# A nanobody against Phytoplasma acyl carrier protein

Target, acyl carrier protein from Phytoplasma: MIFNKIRDIIIMHKSSIRKEKITLETRLKEDLGLDSFDAVELVIQLENTFKIKINDEAMQQFKTIRDIVDYIQ

Starting nanobody, numbered sequentially along the chain: QVQLVETGGGLVQPGGSLRLSCTASGFISSILYLTWYRQAPGKQRELVAVINNRSGEINYTDSVRGRFTISRDNTKNMVYLQMNSLKPEDTAVYYCNVVRNSSWGQGTQVTVSS

Here is the predicted structure of the unmutated complex.
Amino acid sequence: MIFNKIRDIIIMHKSSIRKEKITLETRLKEDLGLDSFDAVELVIQLENTFKIKINDEAMQQFKTIRDIVDYIQ
Amino acid sequence: QVQLVETGGGLVQPGGSLRLSCTASGFISSILYLTWYRQAPGKQRELVAVINNRSGEINYTDSVRGRFTISRDNTKNMVYLQMNSLKPEDTAVYYCNVVRNSSWGQGTQVTVSS
Repeated sequence: MIFNKIRDIIIMHKSSIRKEKITLETRLKEDLGLDSFDAVELVIQLENTFKIKINDEAMQQFKTIRDIVDYIQ
Repeated sequence: QVQLVETGGGLVQPGGSLRLSCTASGFISSILYLTWYRQAPGKQRELVAVINNRSGEINYTDSVRGRFTISRDNTKNMVYLQMNSLKPEDTAVYYCNVVRNSSWGQGTQVTVSS
């Protein structure tokens, strides 16, 4: 499941985040506290895991977990 | 599309400073994330610093926070890394890059040794 893989990547990246806090509506910056350093690192892991390319414009549009799921599928 | 070329590395004693420069072949103002990475011998390349070129947000890996400063000059198409209070563990080849650039330049060697 794409959502489960994304959630696991985020938790591995920032282990302080509780698994139950993450839903499709979870906001990357406001709810999870992810900054630009986190964003760059997360995108690299997403590209490697899903074998895709994520350009700068797409990265800027990622506000919630749903945005990432929608981009990948 | 932008190519970035790194300069400014060298040999320095612990506690010293270096300023790395990254010259772009095109407009960096269109690039969202400007970055510096480094790769020490036998280690994987690691992200060191990021500037969000739209918002101005800047972030660093913990081991360099407070010692390194990333900056840019959009009018000169330059990205910089000011490195102060250098330590032997900062020894690495340093690379500037944009996120998702699939090719890496040759980088610039920084060696911190007594």

All structures here are predicted, and each edit's effect is inferred from the modelled interface, not measured.

## CDR3 and its neighboring loops

The first mutant, V99→D with R100→K, is expected to be a weaker binder. In the parent, V99 has no steady contact, while R100 lies against the target's V43 and M59, forms salt bridges with E47 and D56, and hydrogen-bonds to the I54 backbone. The mutant cannot be placed reliably, but a new carboxylate near this acidic patch is a plausible liability.

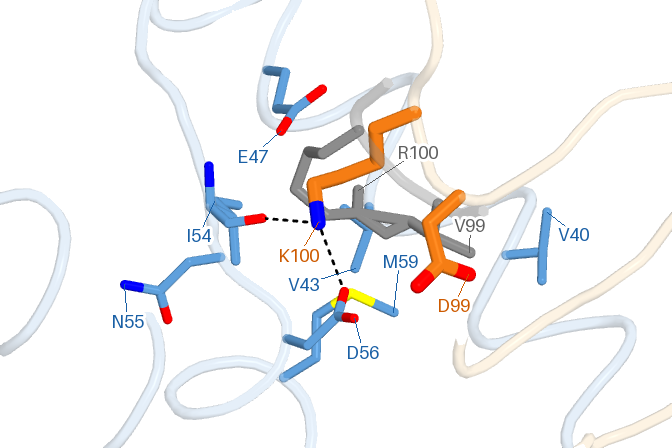
R100→K and V99→D near target E47, D56 and M59, with old side chains gray, new ones orange and target residues blue. Here and below, any dashes link polar atoms that lie close in one sampled model; only those that persist from model to model count as bonds in the text.

S30→N with R100→T leaves predicted affinity about the same. N30 only grazes target D56. T100 gives up the salt bridges, instead making a backbone hydrogen bond with target K53 and resting against N55 and D56. The arginine appears replaceable.

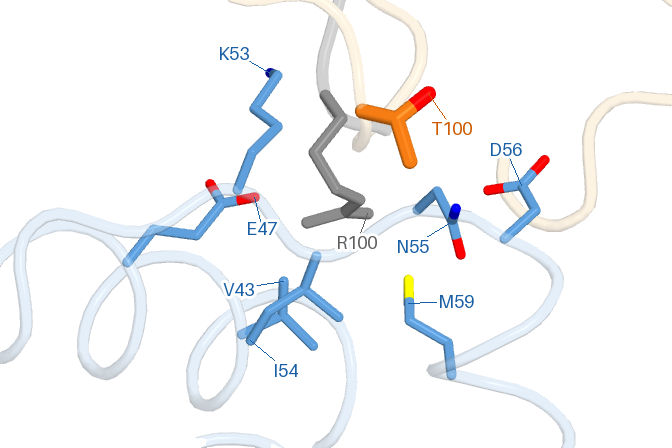
R100→T beside target K53, N55 and D56.

Y33→S with N59→A is computed to be unfavorable. The parent's Y33 covers target S36, V40 and M59, and its N59 lies against target D35. No dependable pose emerges, though serine would presumably leave the hydrophobic V40 and M59 poorly covered.

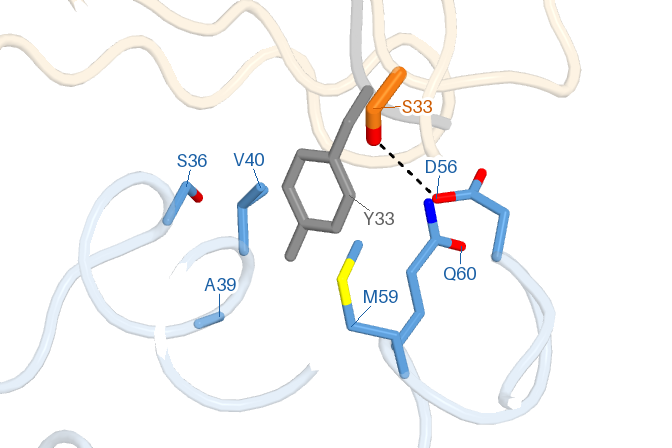
Y33→S near target S36, V40 and M59.

N52→Q with V99→H is predicted to be tolerated. Q52 brushes target S36, as the asparagine did, and also Q60, while H99 just reaches D56. The nanobody's N59 gains a hydrogen bond to target S36, with no evident benefit.

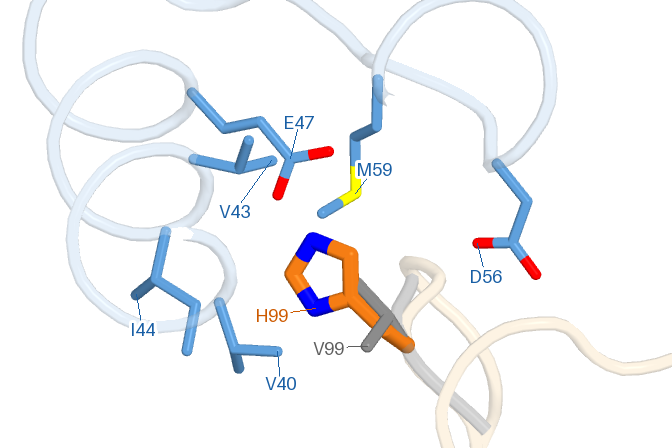
V99→H near target V40, D56 and M59.

With E57→H and N59→A, the modelled interaction hardly changes. Losing E57 removes a like-charge approach to target D35 but also a hydrogen bond to S36, and A59 contacts target F37 instead of D35. These trades may cancel. Since N59→A is accommodated here, Y33→S becomes the likelier cause of the earlier loss.

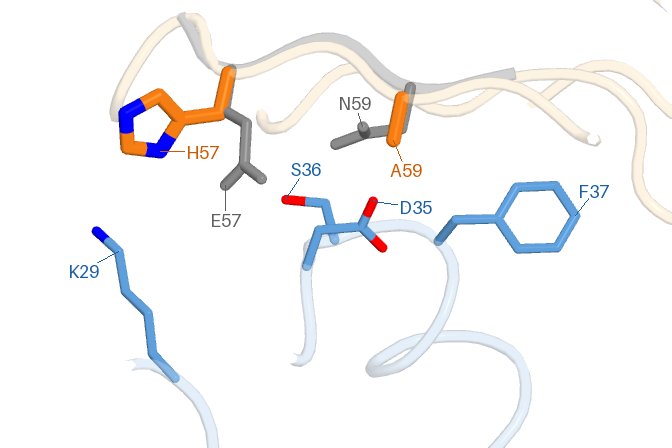
N59→A and E57→H near target D35, S36 and F37.

Predicted affinity is lower for L32→V with Y33→S. The parent's L32 sits against target D56 and Q60, with a backbone hydrogen bond to D56. The mutant's placement is uncertain, but both mutants carrying S33 have now lost ground, suggesting that this position needs more nonpolar bulk.

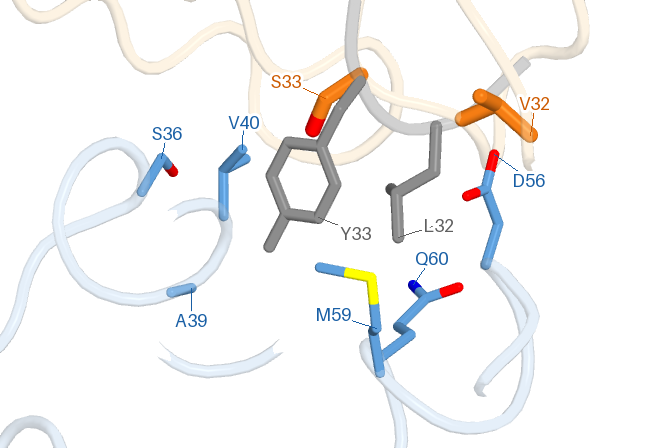
Y33→S and L32→V laid onto the parent's pose, near target V40, D56, M59 and Q60.

N52→L with V99→K is predicted to be damaging. The parent makes little contact through either position, and the mutant gives no trustworthy pose to explain the loss. Both charged replacements of V99 have accompanied a decline, whereas histidine has not, so this site may dislike a full charge. Neither was tested alone.

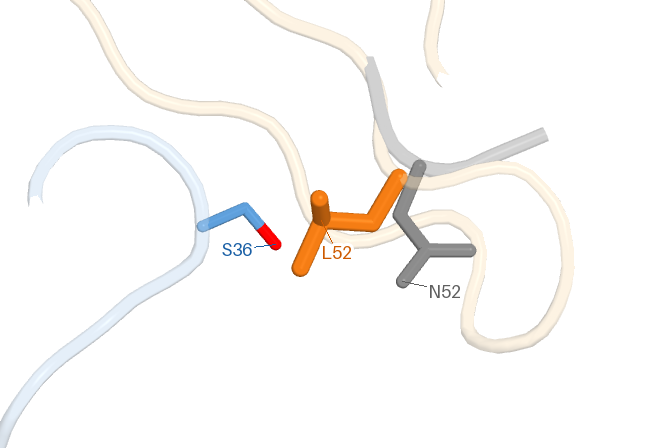
N52→L laid onto the parent's pose, near target S36.

R100→A with S102→D is expected to be a stronger binder. A100 abandons the arginine's network and simply rests against target N55, while D102, replacing a serine with no steady contact, forms a salt bridge with target K53. That charge pair is an attractive explanation, although the edits are not separated. Both carry forward into the new parent.

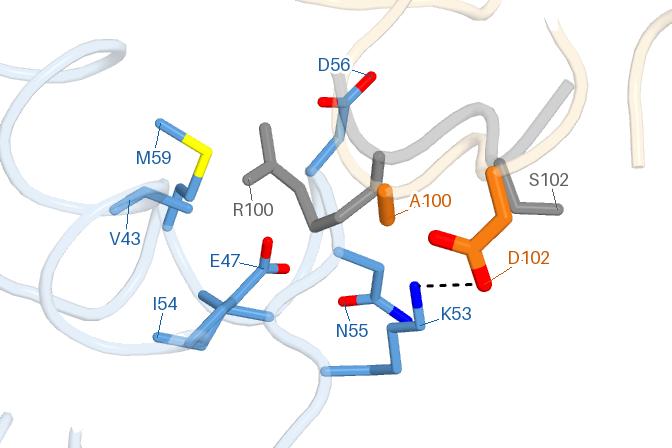
R100→A and S102→D near target K53 and N55.

## The face opposite target V40 and D56

The modelled interaction gets much weaker with T35→S and V50→M. In the parent, T35 touches target V40, and V50 fits against S36, F37 and V40. Serine removes a methyl group, and methionine puts a long chain where a compact one sat. Either could spoil the fit, but the mutant's pose is too uncertain to tell.

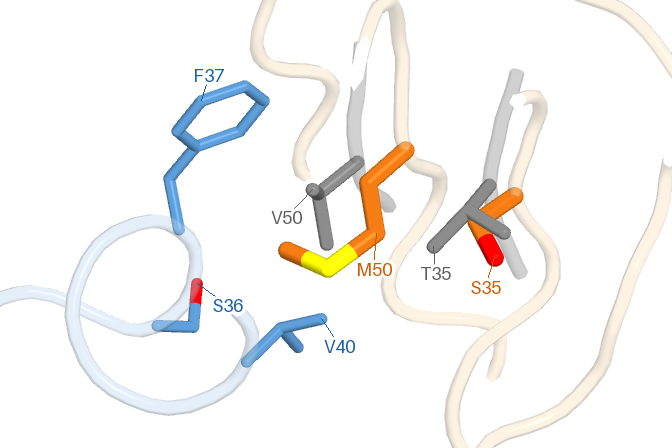
V50→M and T35→S near target S36, F37 and V40.

S30→Y with L32→H is computed to be roughly neutral. Y30 only skims target D56. H32 keeps the leucine's contacts and adds a hydrogen bond to D56. Bonds to target Q60 also shift, with the nanobody's Y33 gaining one and R54 losing one, for no net advantage.

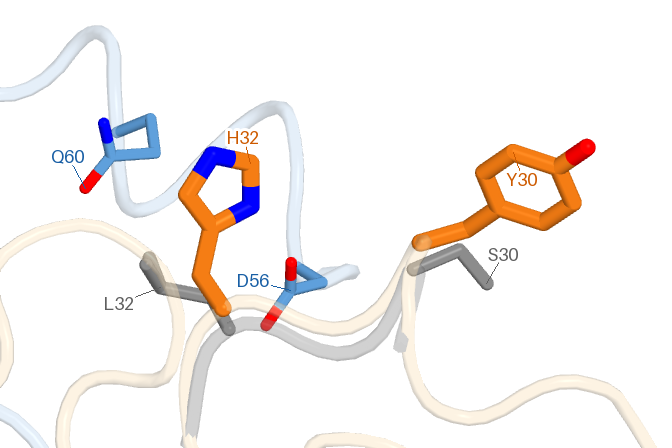
L32→H and S30→Y beside target D56 and Q60.

Pairing L32→H with S55→D also leaves predicted affinity essentially unchanged. H32 retains the backbone bond to target D56 and this time hydrogen-bonds to Q60. The nanobody's D55, like the serine before it, makes no lasting contact. Histidine seems to suit this polar spot about as well as leucine.

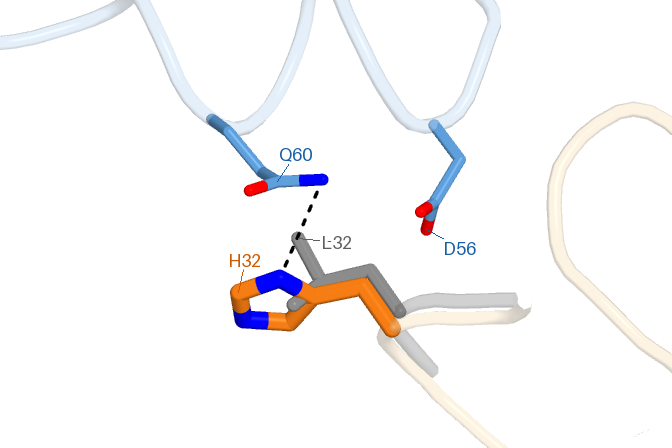
L32→H beside target D56 and Q60.

Predicted affinity is higher with Y33→I and V99→L. I33 keeps the tyrosine's contact with target M59 but not those with S36 and V40. V99 touches target M59 in this parent, and L99 extends that contact to N55. Two aliphatic side chains may fit the methionine better, and the nanobody's E57 also no longer sits close to target D35. This mutant becomes the parent.

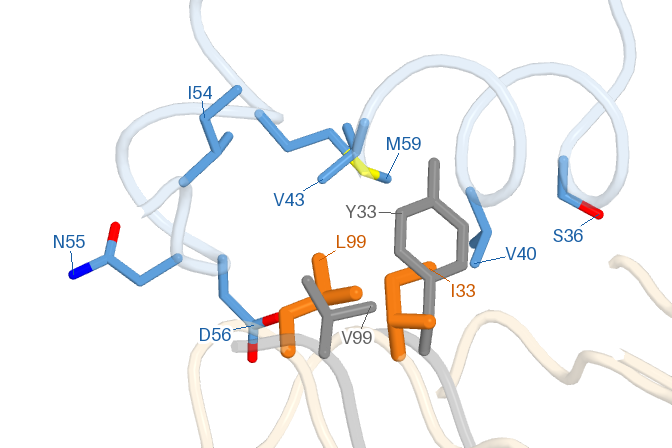
V99→L and Y33→I near target V40, N55 and M59.

L32→H with I58→A is computed to be favorable. H32 again adds a hydrogen bond to target D56, and the nanobody's L99 now also reaches V40 and D56, while its E57 lets go of target S36. Position 58 has no steady contact before or after. Because L32→H appeared in two neutral mutants, its bond alone does not explain the gain; I58→A or the new neighbors may contribute. Both edits are kept.

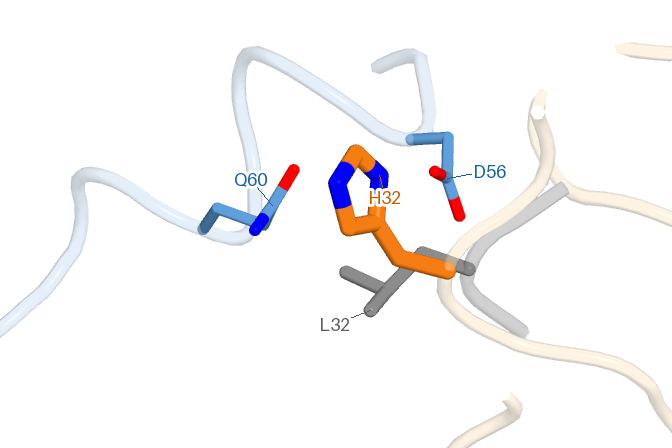
L32→H near target D56 and Q60.

## CDR1 and CDR3 around target N55 and D56

S30→D with A100→N is expected to be a weaker binder. D30 loses the serine's faint touch on target D56, perhaps through charge repulsion. N100 contacts target K53 as well as N55, but the neighboring L99 loses its hold on N55, so the larger residue may disturb the loop.

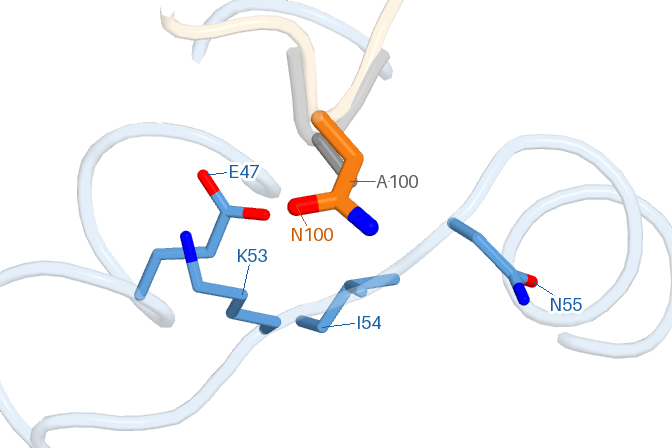
A100→N beside target K53 and N55.

Predicted affinity is far lower for S29→F with I31→V. Position 29 stays clear of the target, and V31 grazes target D56 just as the isoleucine did. However, the nanobody's H32 loses its backbone bond to D56 and its contact with Q60, and new bonds from CDR2 to Q60 evidently do not compensate. The damage is probably indirect, through the shape of CDR1.

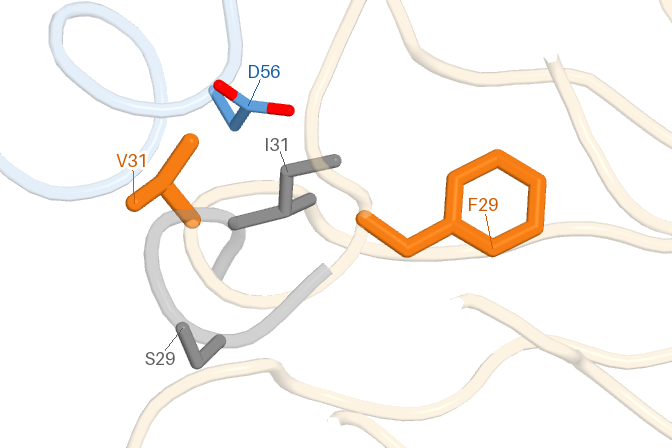
I31→V and S29→F near target D56.

I31→Y with L99→F is predicted to be severely damaging. Y31 still only brushes target D56. F99 keeps the leucine's contacts and adds target V43, but the nanobody's framework Y37 loses target I44. The ring may prop the surfaces apart, or replacing I31 may again upset CDR1.

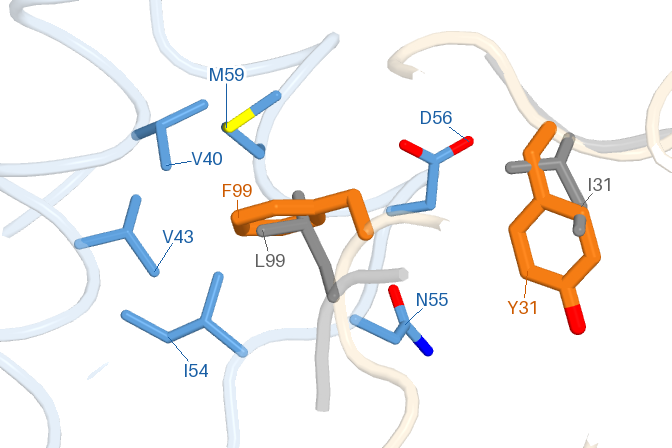
L99→F and I31→Y near target V40, V43, D56 and M59.

## What the target wants

The best design carries L32→H, Y33→I, I58→A, V99→L, R100→A and S102→D. Its interface is modelled confidently, and its predicted affinity is far higher than that of the starting nanobody.

Its sequence: QVQLVETGGGLVQPGGSLRLSCTASGFISSIHILTWYRQAPGKQRELVAVINNRSGEANYTDSVRGRFTISRDNTKNMVYLQMNSLKPEDTAVYYCNVLANDSWGQGTQVTVSS

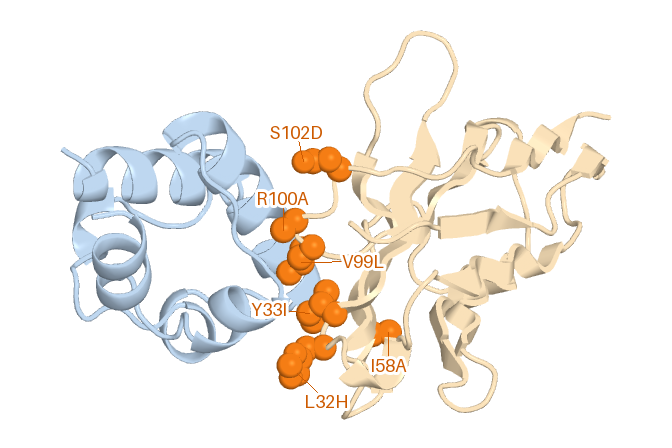
The final complex, with target pale blue, nanobody pale orange and side chains that differ from the start as orange spheres.

The predictions favor nonpolar cover for the target's helical face. The nanobody's L47, V50 and T61 meet target F37, its Y37 meets I44, and its aliphatic I33 and L99 meet M59, with L99 also reaching V40.

Around that patch, they favor backbone hydrogen bonds from the nanobody's H32 and I33 to target D56, a small residue at 100 against target N55, and an acid at 102 to pair with target K53. Salt bridges to target E47 and D56 appear dispensable.

The cautions all come from paired edits, so they are tentative. The predictions argue against serine at nanobody position 33, a charge or phenylalanine at 99, and D30 combined with N100. They also favor leaving its T35, V50 and I31 alone, even though I31 hardly meets the target.